How can a protein loop grip a site that mixes exposed backbone, nonpolar side chains and positive charge? The DUF721 domain-containing protein from Comamonadaceae poses this problem, with a strand rich in arginine and lysine lying beside a helical surface. The binder here is a nanobody. No experiment backs these binding labels: structures and outcomes alike are computed.

Target sequence: MKPRHQHQFSLLQASENNPSLAQLMARQKASSVRLQAIEGLIPPMLRPLVKGGPFEDGAWCLMLSNNTTAAKMRQLLPIFEEKLRACGLEVKSIRLKVNRQI

Starting nanobody: QVQLQESGGGLVQPGGSLRLSCTASESPAIMLTVGWYRQISGKERELVARINMGSGNADYSDSVKGRFTITRDNTKNTVYLQMNSLKRGDTAVYYCNALLQEGSDYELIWGQGTQVTVSS

Numbering is sequential along each chain, without an antibody scheme. Initially, binder Y106, L108 and W110 form backbone hydrogen bonds with target L96, I94 and K92, laying CDR3 and the adjoining framework along the strand. Each mutant changes the binder and is compared with the parent sequence, the best design so far.

What do E107W, L108V and I109W do together in CDR3?

Prediction: They are expected to hurt badly. In the parent sequence, E107 hydrogen-bonds to target S93, I109 rests against that serine, and L108 meets target L77 and P78. The mutant has no reliable pose; two bulky rings and a shortened side chain may disturb the strand pairing.

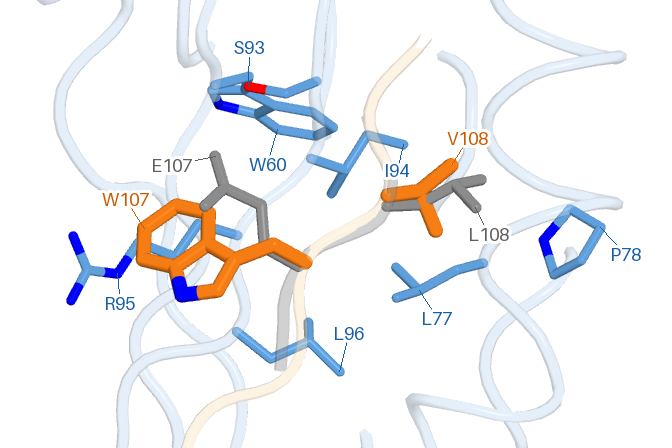
L108V and E107W overlaid on the parent pose near target L77, P78, S93 and R95, with old side chains gray, new ones orange and target residues blue. These views use one predicted model apiece and draw its polar contacts as dashes; a bond that most other predictions lack is treated as absent in the text.

How does the loop respond to D105L, Y106K and I109V?

Prediction: This mutant is predicted to bind far worse. D105 originally hydrogen-bonds to the backbone of target V98, while Y106 lies against target A70, R74 and L96. The model cannot place the mutant confidently. Removing an acid and adding a lysine plausibly suits this basic site poorly.

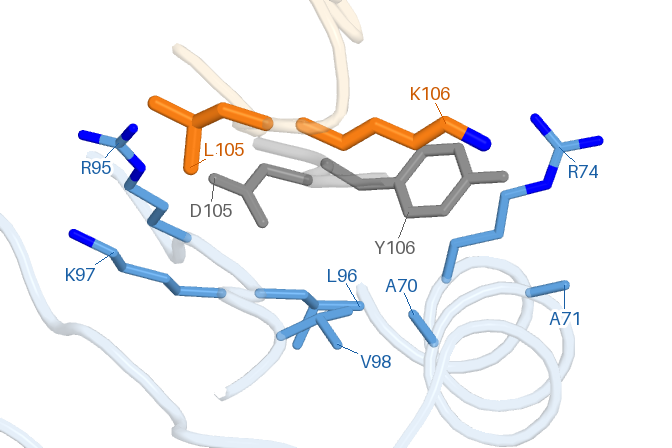
Y106K and D105L overlaid on the parent pose near target R74, L96 and K97.

What about L99F, S104E and Y106F, all in CDR3?

Prediction: The combination is predicted to be strongly deleterious. Beforehand, L99 grazes target R74 and L77, and S104 hydrogen-bonds to target R100. No dependable pose remains, and the three effects cannot be separated.

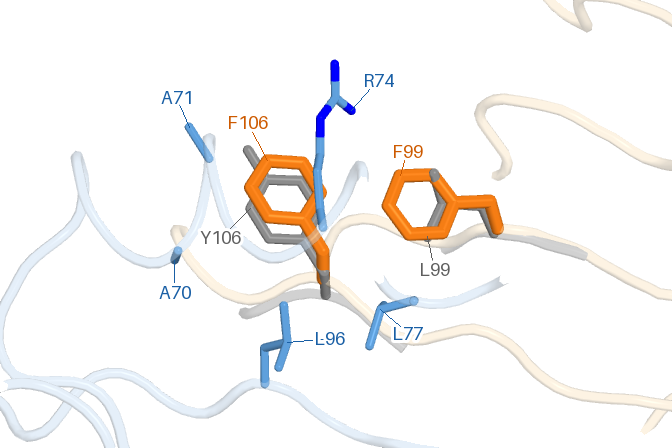
Y106F and L99F overlaid on the parent pose near target A70, R74 and L77.

How do Y106R and L108F fare?

Prediction: They are predicted to destabilize the complex greatly, leaving its arrangement uncertain. Arginine could be repelled by target R74, and phenylalanine could crowd the place leucine occupies against target L77 and P78.

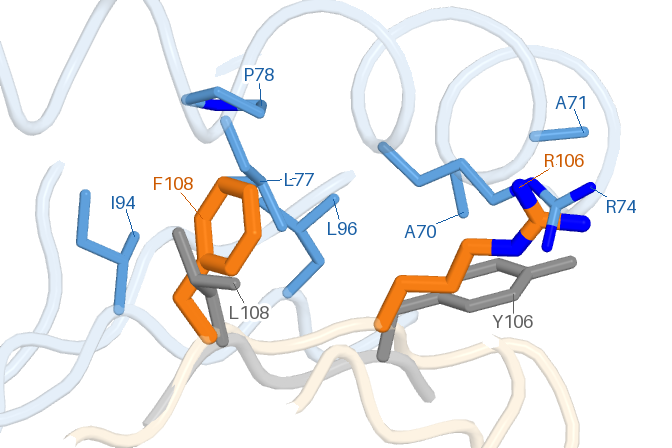
Y106R and L108F overlaid on the parent pose near target R74, L77 and P78.

What follows from L99H with I109L?

Prediction: The pair is predicted to be neutral, so the parent sequence stays. H99 makes no consistent target contact, but leucine's was marginal. L109 meets target S93 as isoleucine does, and binder Y106 trades contact with target A70 for L77.

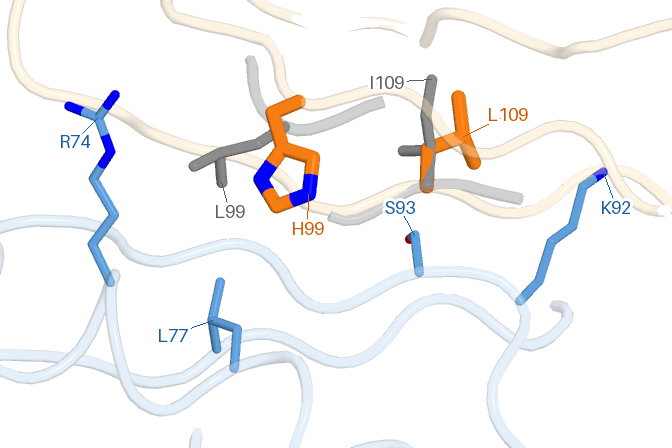
I109L and L99H near target R74, L77 and S93.

What happens with S104D and Y106F?

Prediction: By the model, the mutant is much less likely to bind. Aspartate might seem a good replacement for the serine beside target R100, but no trustworthy pose emerges to show a salt bridge.

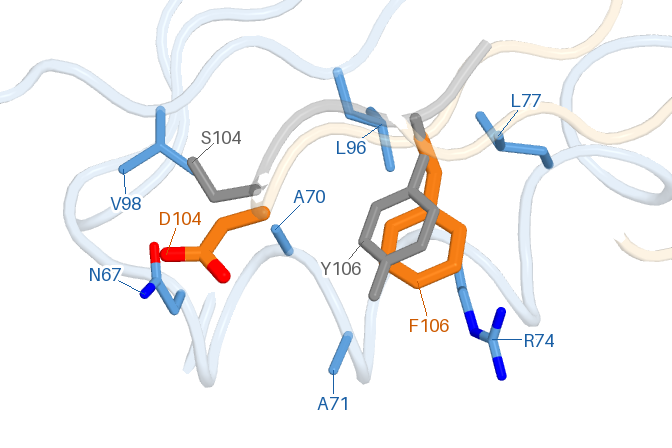
Y106F and S104D overlaid on the parent pose near target N67, R74 and V98.

And Y106F alone?

Prediction: It is predicted to be strongly deleterious. Only a hydroxyl is removed, yet the pose becomes unreliable. Tyrosine's hydrogen bond to target L96 uses backbone atoms, which phenylalanine shares, so the contacts do not explain the result.

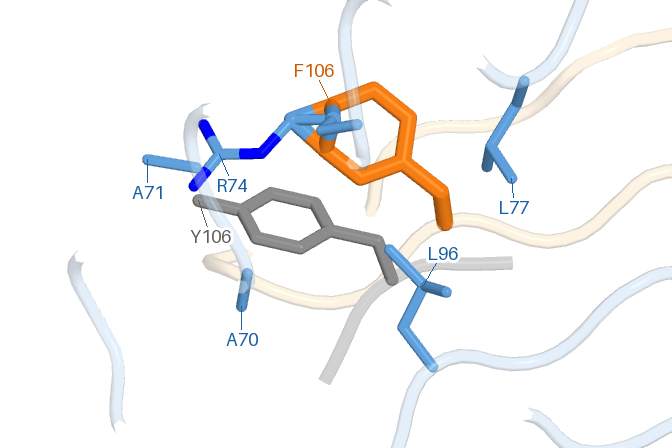
Y106F near target A70, R74 and L96.

What is the effect of L32K in CDR1 together with Y106W?

Prediction: The mutant is predicted to bind worse, and its placement is uncertain. L32 only brushes target R74, where lysine would add a like charge. Tryptophan may also fit less well than tyrosine against target A70 and L96.

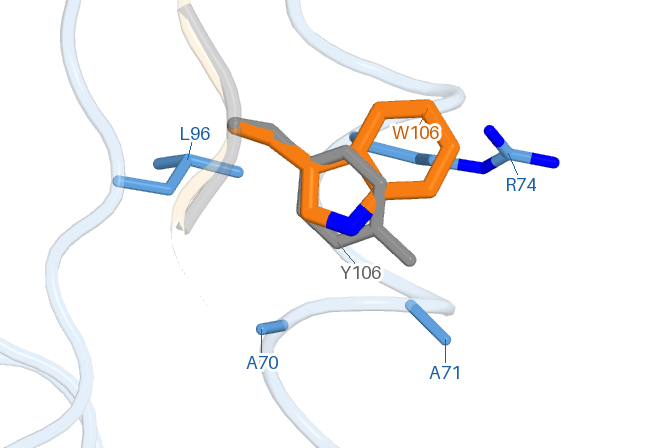
Y106W overlaid on the parent pose near target A70, R74 and L96.

What comes of L32G, Y106A and L108G?

Prediction: These changes are expected to hurt severely. They strip away side chains that cover target A70, R74, L77 and P78, and no convincing pose survives. Lost packing and a more flexible backbone are plausible causes.

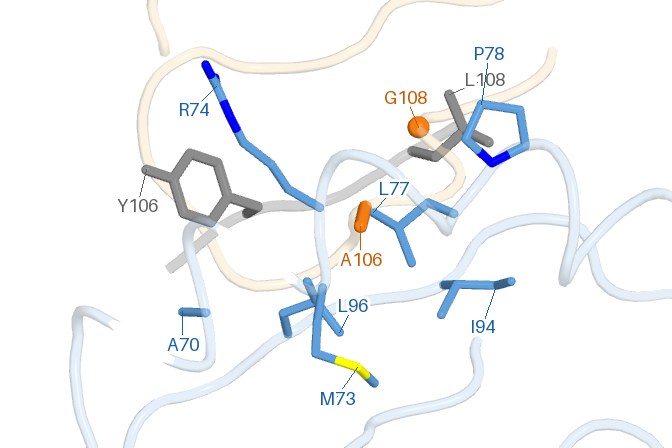
Y106A and L108G overlaid on the parent pose near target R74, L77 and L96.

How does D105W compare with the parent sequence?

Prediction: It is predicted to destabilize the complex markedly, with no secure pose. Aspartate sits against target K97 and hydrogen-bonds to the V98 backbone, a role that a large, uncharged ring probably cannot fill.

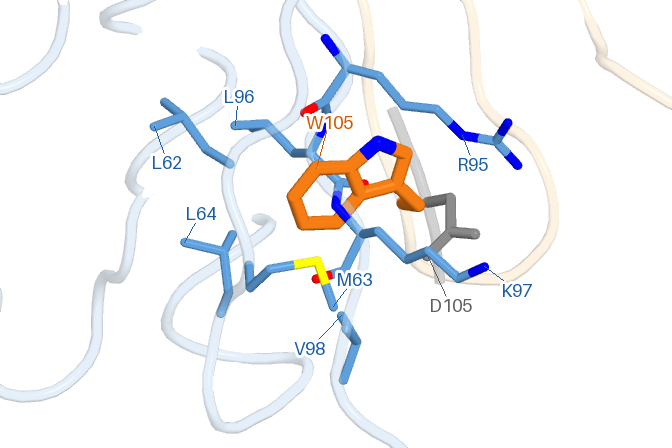
D105W overlaid on the parent pose near target R95, K97 and V98.

What do D105N and L108V produce?

Prediction: Binding is much less likely, by the model, which finds no reliable arrangement. Asparagine removes the negative charge beside target K97, while valine has less reach toward target L77 and P78. Either could be responsible.

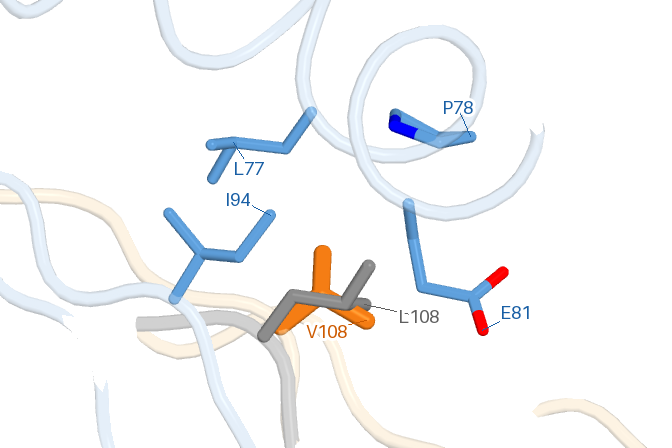
L108V overlaid on the parent pose near target L77, P78 and I94.

What does L32F do by itself?

Prediction: This CDR1 change is expected to hurt greatly, leaving the pose in doubt. Leucine's faint contact with target R74 does not account for so large an effect.

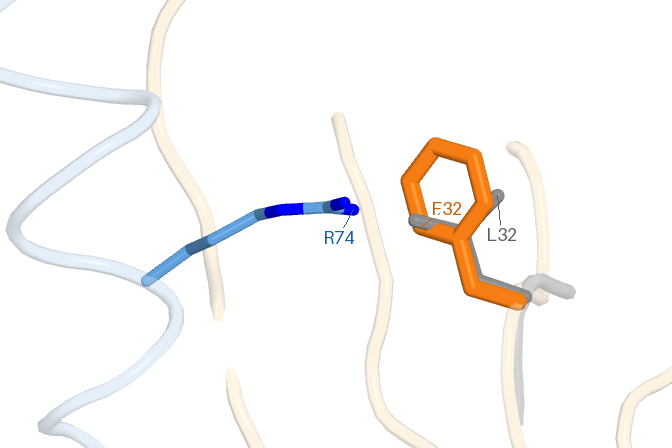
L32F overlaid on the parent pose near target R74.

How do P28S in CDR1, S104E and Y106F combine?

Prediction: They are predicted to be strongly beneficial, and this mutant becomes the parent sequence. E104 replaces serine's hydrogen bond to target R100 with a salt bridge, keeps contact with V98 and reaches N67. F106 retains tyrosine's contacts. Binder E102 gains a salt bridge with target R95, while binder L108 and W110 gain packing and a hydrogen bond, respectively, with target E81.

Charge pairing may contribute, but S104E and Y106F fared very poorly alongside L99F. Position 28 has no steady target contact with either residue, so an effect there would presumably be indirect. No single change can take the credit.

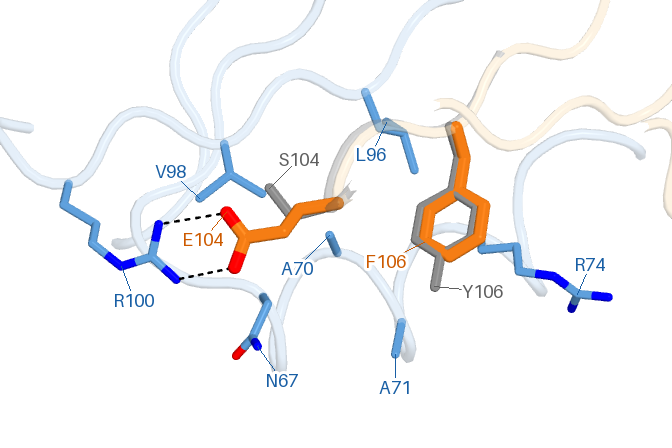
Y106F and S104E near target N67, R74, L96 and R100.

On this background, what do D105N and E107V do?

Prediction: The mutant is predicted to bind far worse and has no dependable pose. Both acids form salt bridges with target R95 in the parent sequence, and neutralizing them together probably costs too much attraction.

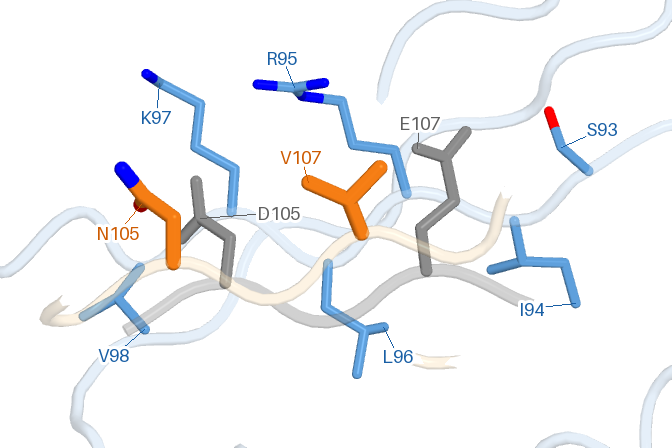
E107V and D105N near target S93, R95 and K97.

What does the reversion F106Y bring?

Prediction: It is expected to help, and it is carried forward. Tyrosine keeps the contacts with target A70, R74 and L96 and adds A71, while binder L99 loses its contact with R74. The hydroxyl may improve the fit against the helix; tyrosine is now favored over phenylalanine in two backgrounds.

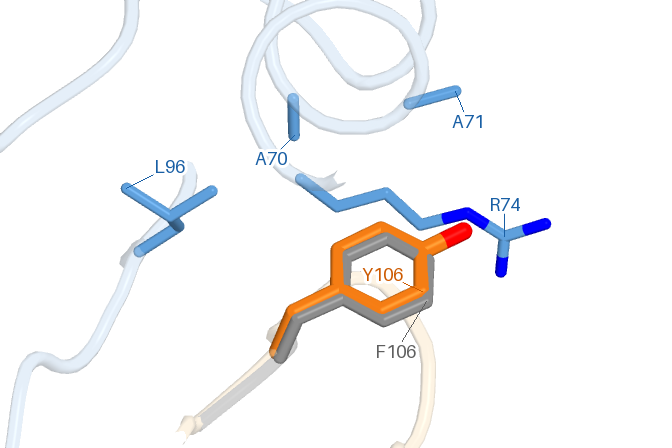
F106Y near target A70, A71, R74 and L96.

How does D105E affect the complex?

Prediction: It is predicted to be strongly deleterious. Glutamate still touches target K97 but loses aspartate's salt bridge with it and the hydrogen bond to the V98 backbone. Binder E102 also loses its salt bridge with target R95, and E104 its contact with target V98. Since charge is preserved, side-chain length appears to matter.

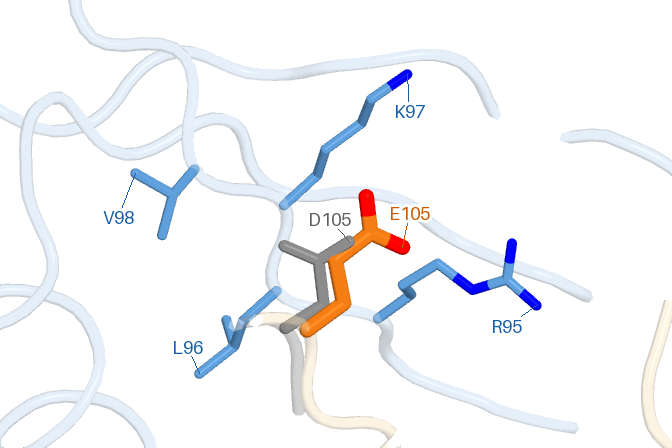
D105E near target R95, K97 and V98.

What is the result of L99W?

Prediction: The mutant is far less likely to bind, by the model, and cannot be placed with confidence. Leucine only skims target R74 and L77, but tryptophan may be too large for that space.

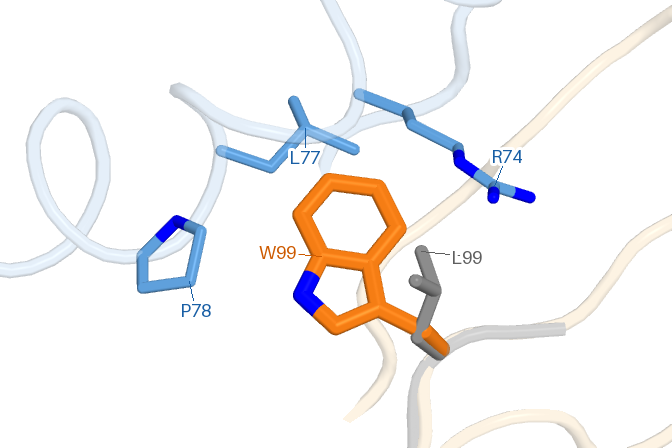
L99W overlaid on the parent pose near target R74, L77 and P78.

What about E102D and E104D in CDR3?

Prediction: The pair is predicted to destabilize the complex. D102 loses the salt bridge with target R95. D104 still meets target N67 and V98 but no longer pairs with R100, and binder L108 loses contact with target E81. The shorter acids probably cannot reach the arginines.

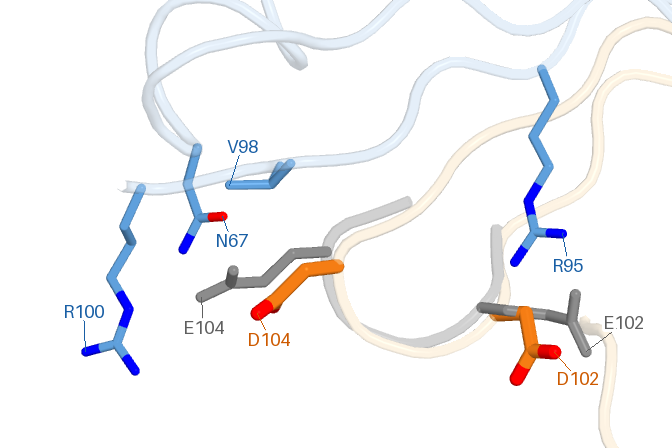
E104D and E102D near target N67, R95 and R100.

How do L99I and E107I perform together?

Prediction: This mutant is predicted to bind better, and both changes are kept. I99 rests against target P78, replacing leucine's glancing contacts. I107 gives up the hydrogen bond to target S93 and the salt bridge with R95 but still lies against that arginine, while binder D105 gains contact with target L96. Better packing and isoleucine's preference for strands may compensate, though neither change is tested alone.

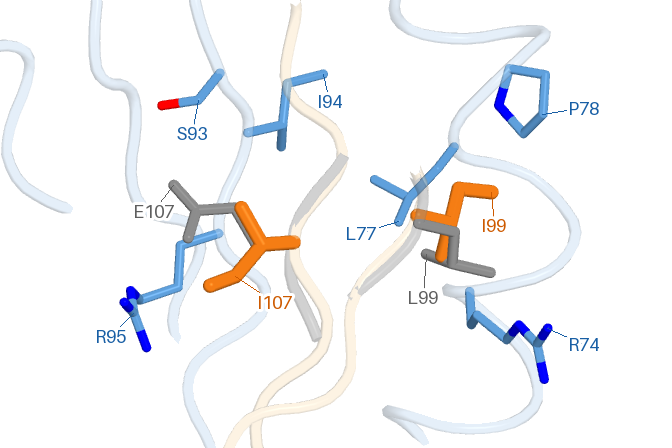
E107I and L99I near target P78, S93 and R95.

That mutant is the best design overall. It carries P28S, L99I, S104E and E107I, has a confidently modelled interface, and is predicted to bind far better than the start.

Final nanobody: QVQLQESGGGLVQPGGSLRLSCTASESSAIMLTVGWYRQISGKERELVARINMGSGNADYSDSVKGRFTITRDNTKNTVYLQMNSLKRGDTAVYYCNAILQEGEDYILIWGQGTQVTVSS

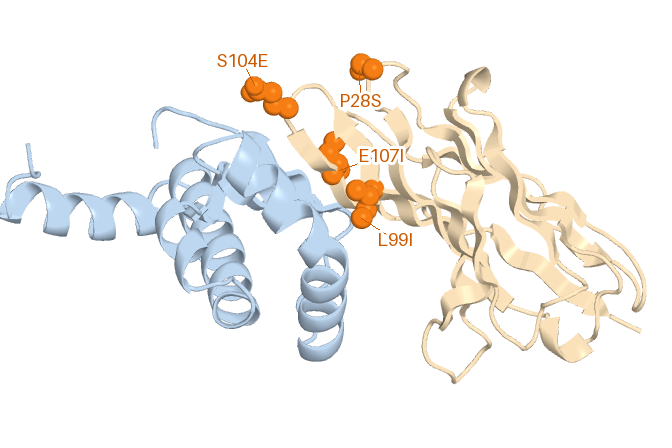
The whole final complex, with the target pale blue, the binder pale orange and side chains that differ from the start as orange spheres.

For this target, the predictions favor a binder strand whose Y106, L108 and W110 pair with the backbone of target L96, I94 and K92. Their side chains cover the helical surface: tyrosine against A70 and R74, leucine against L77, and tryptophan against E81. The favored acids have specific lengths, with glutamates at binder 102 and 104 reaching target R95 and R100, and aspartate at 105 bonding to the target V98 backbone. Medium-sized aliphatic residues suit binder 99, 107 and 109, and serine at 28 accompanies the largest gain without being isolated. The predictions disfavor large rings at binder 32, 99 and 105, and any tested replacement of D105. Mutants that put positive charge at 106 or resize L108 also fare poorly, although those changes appear only in combinations.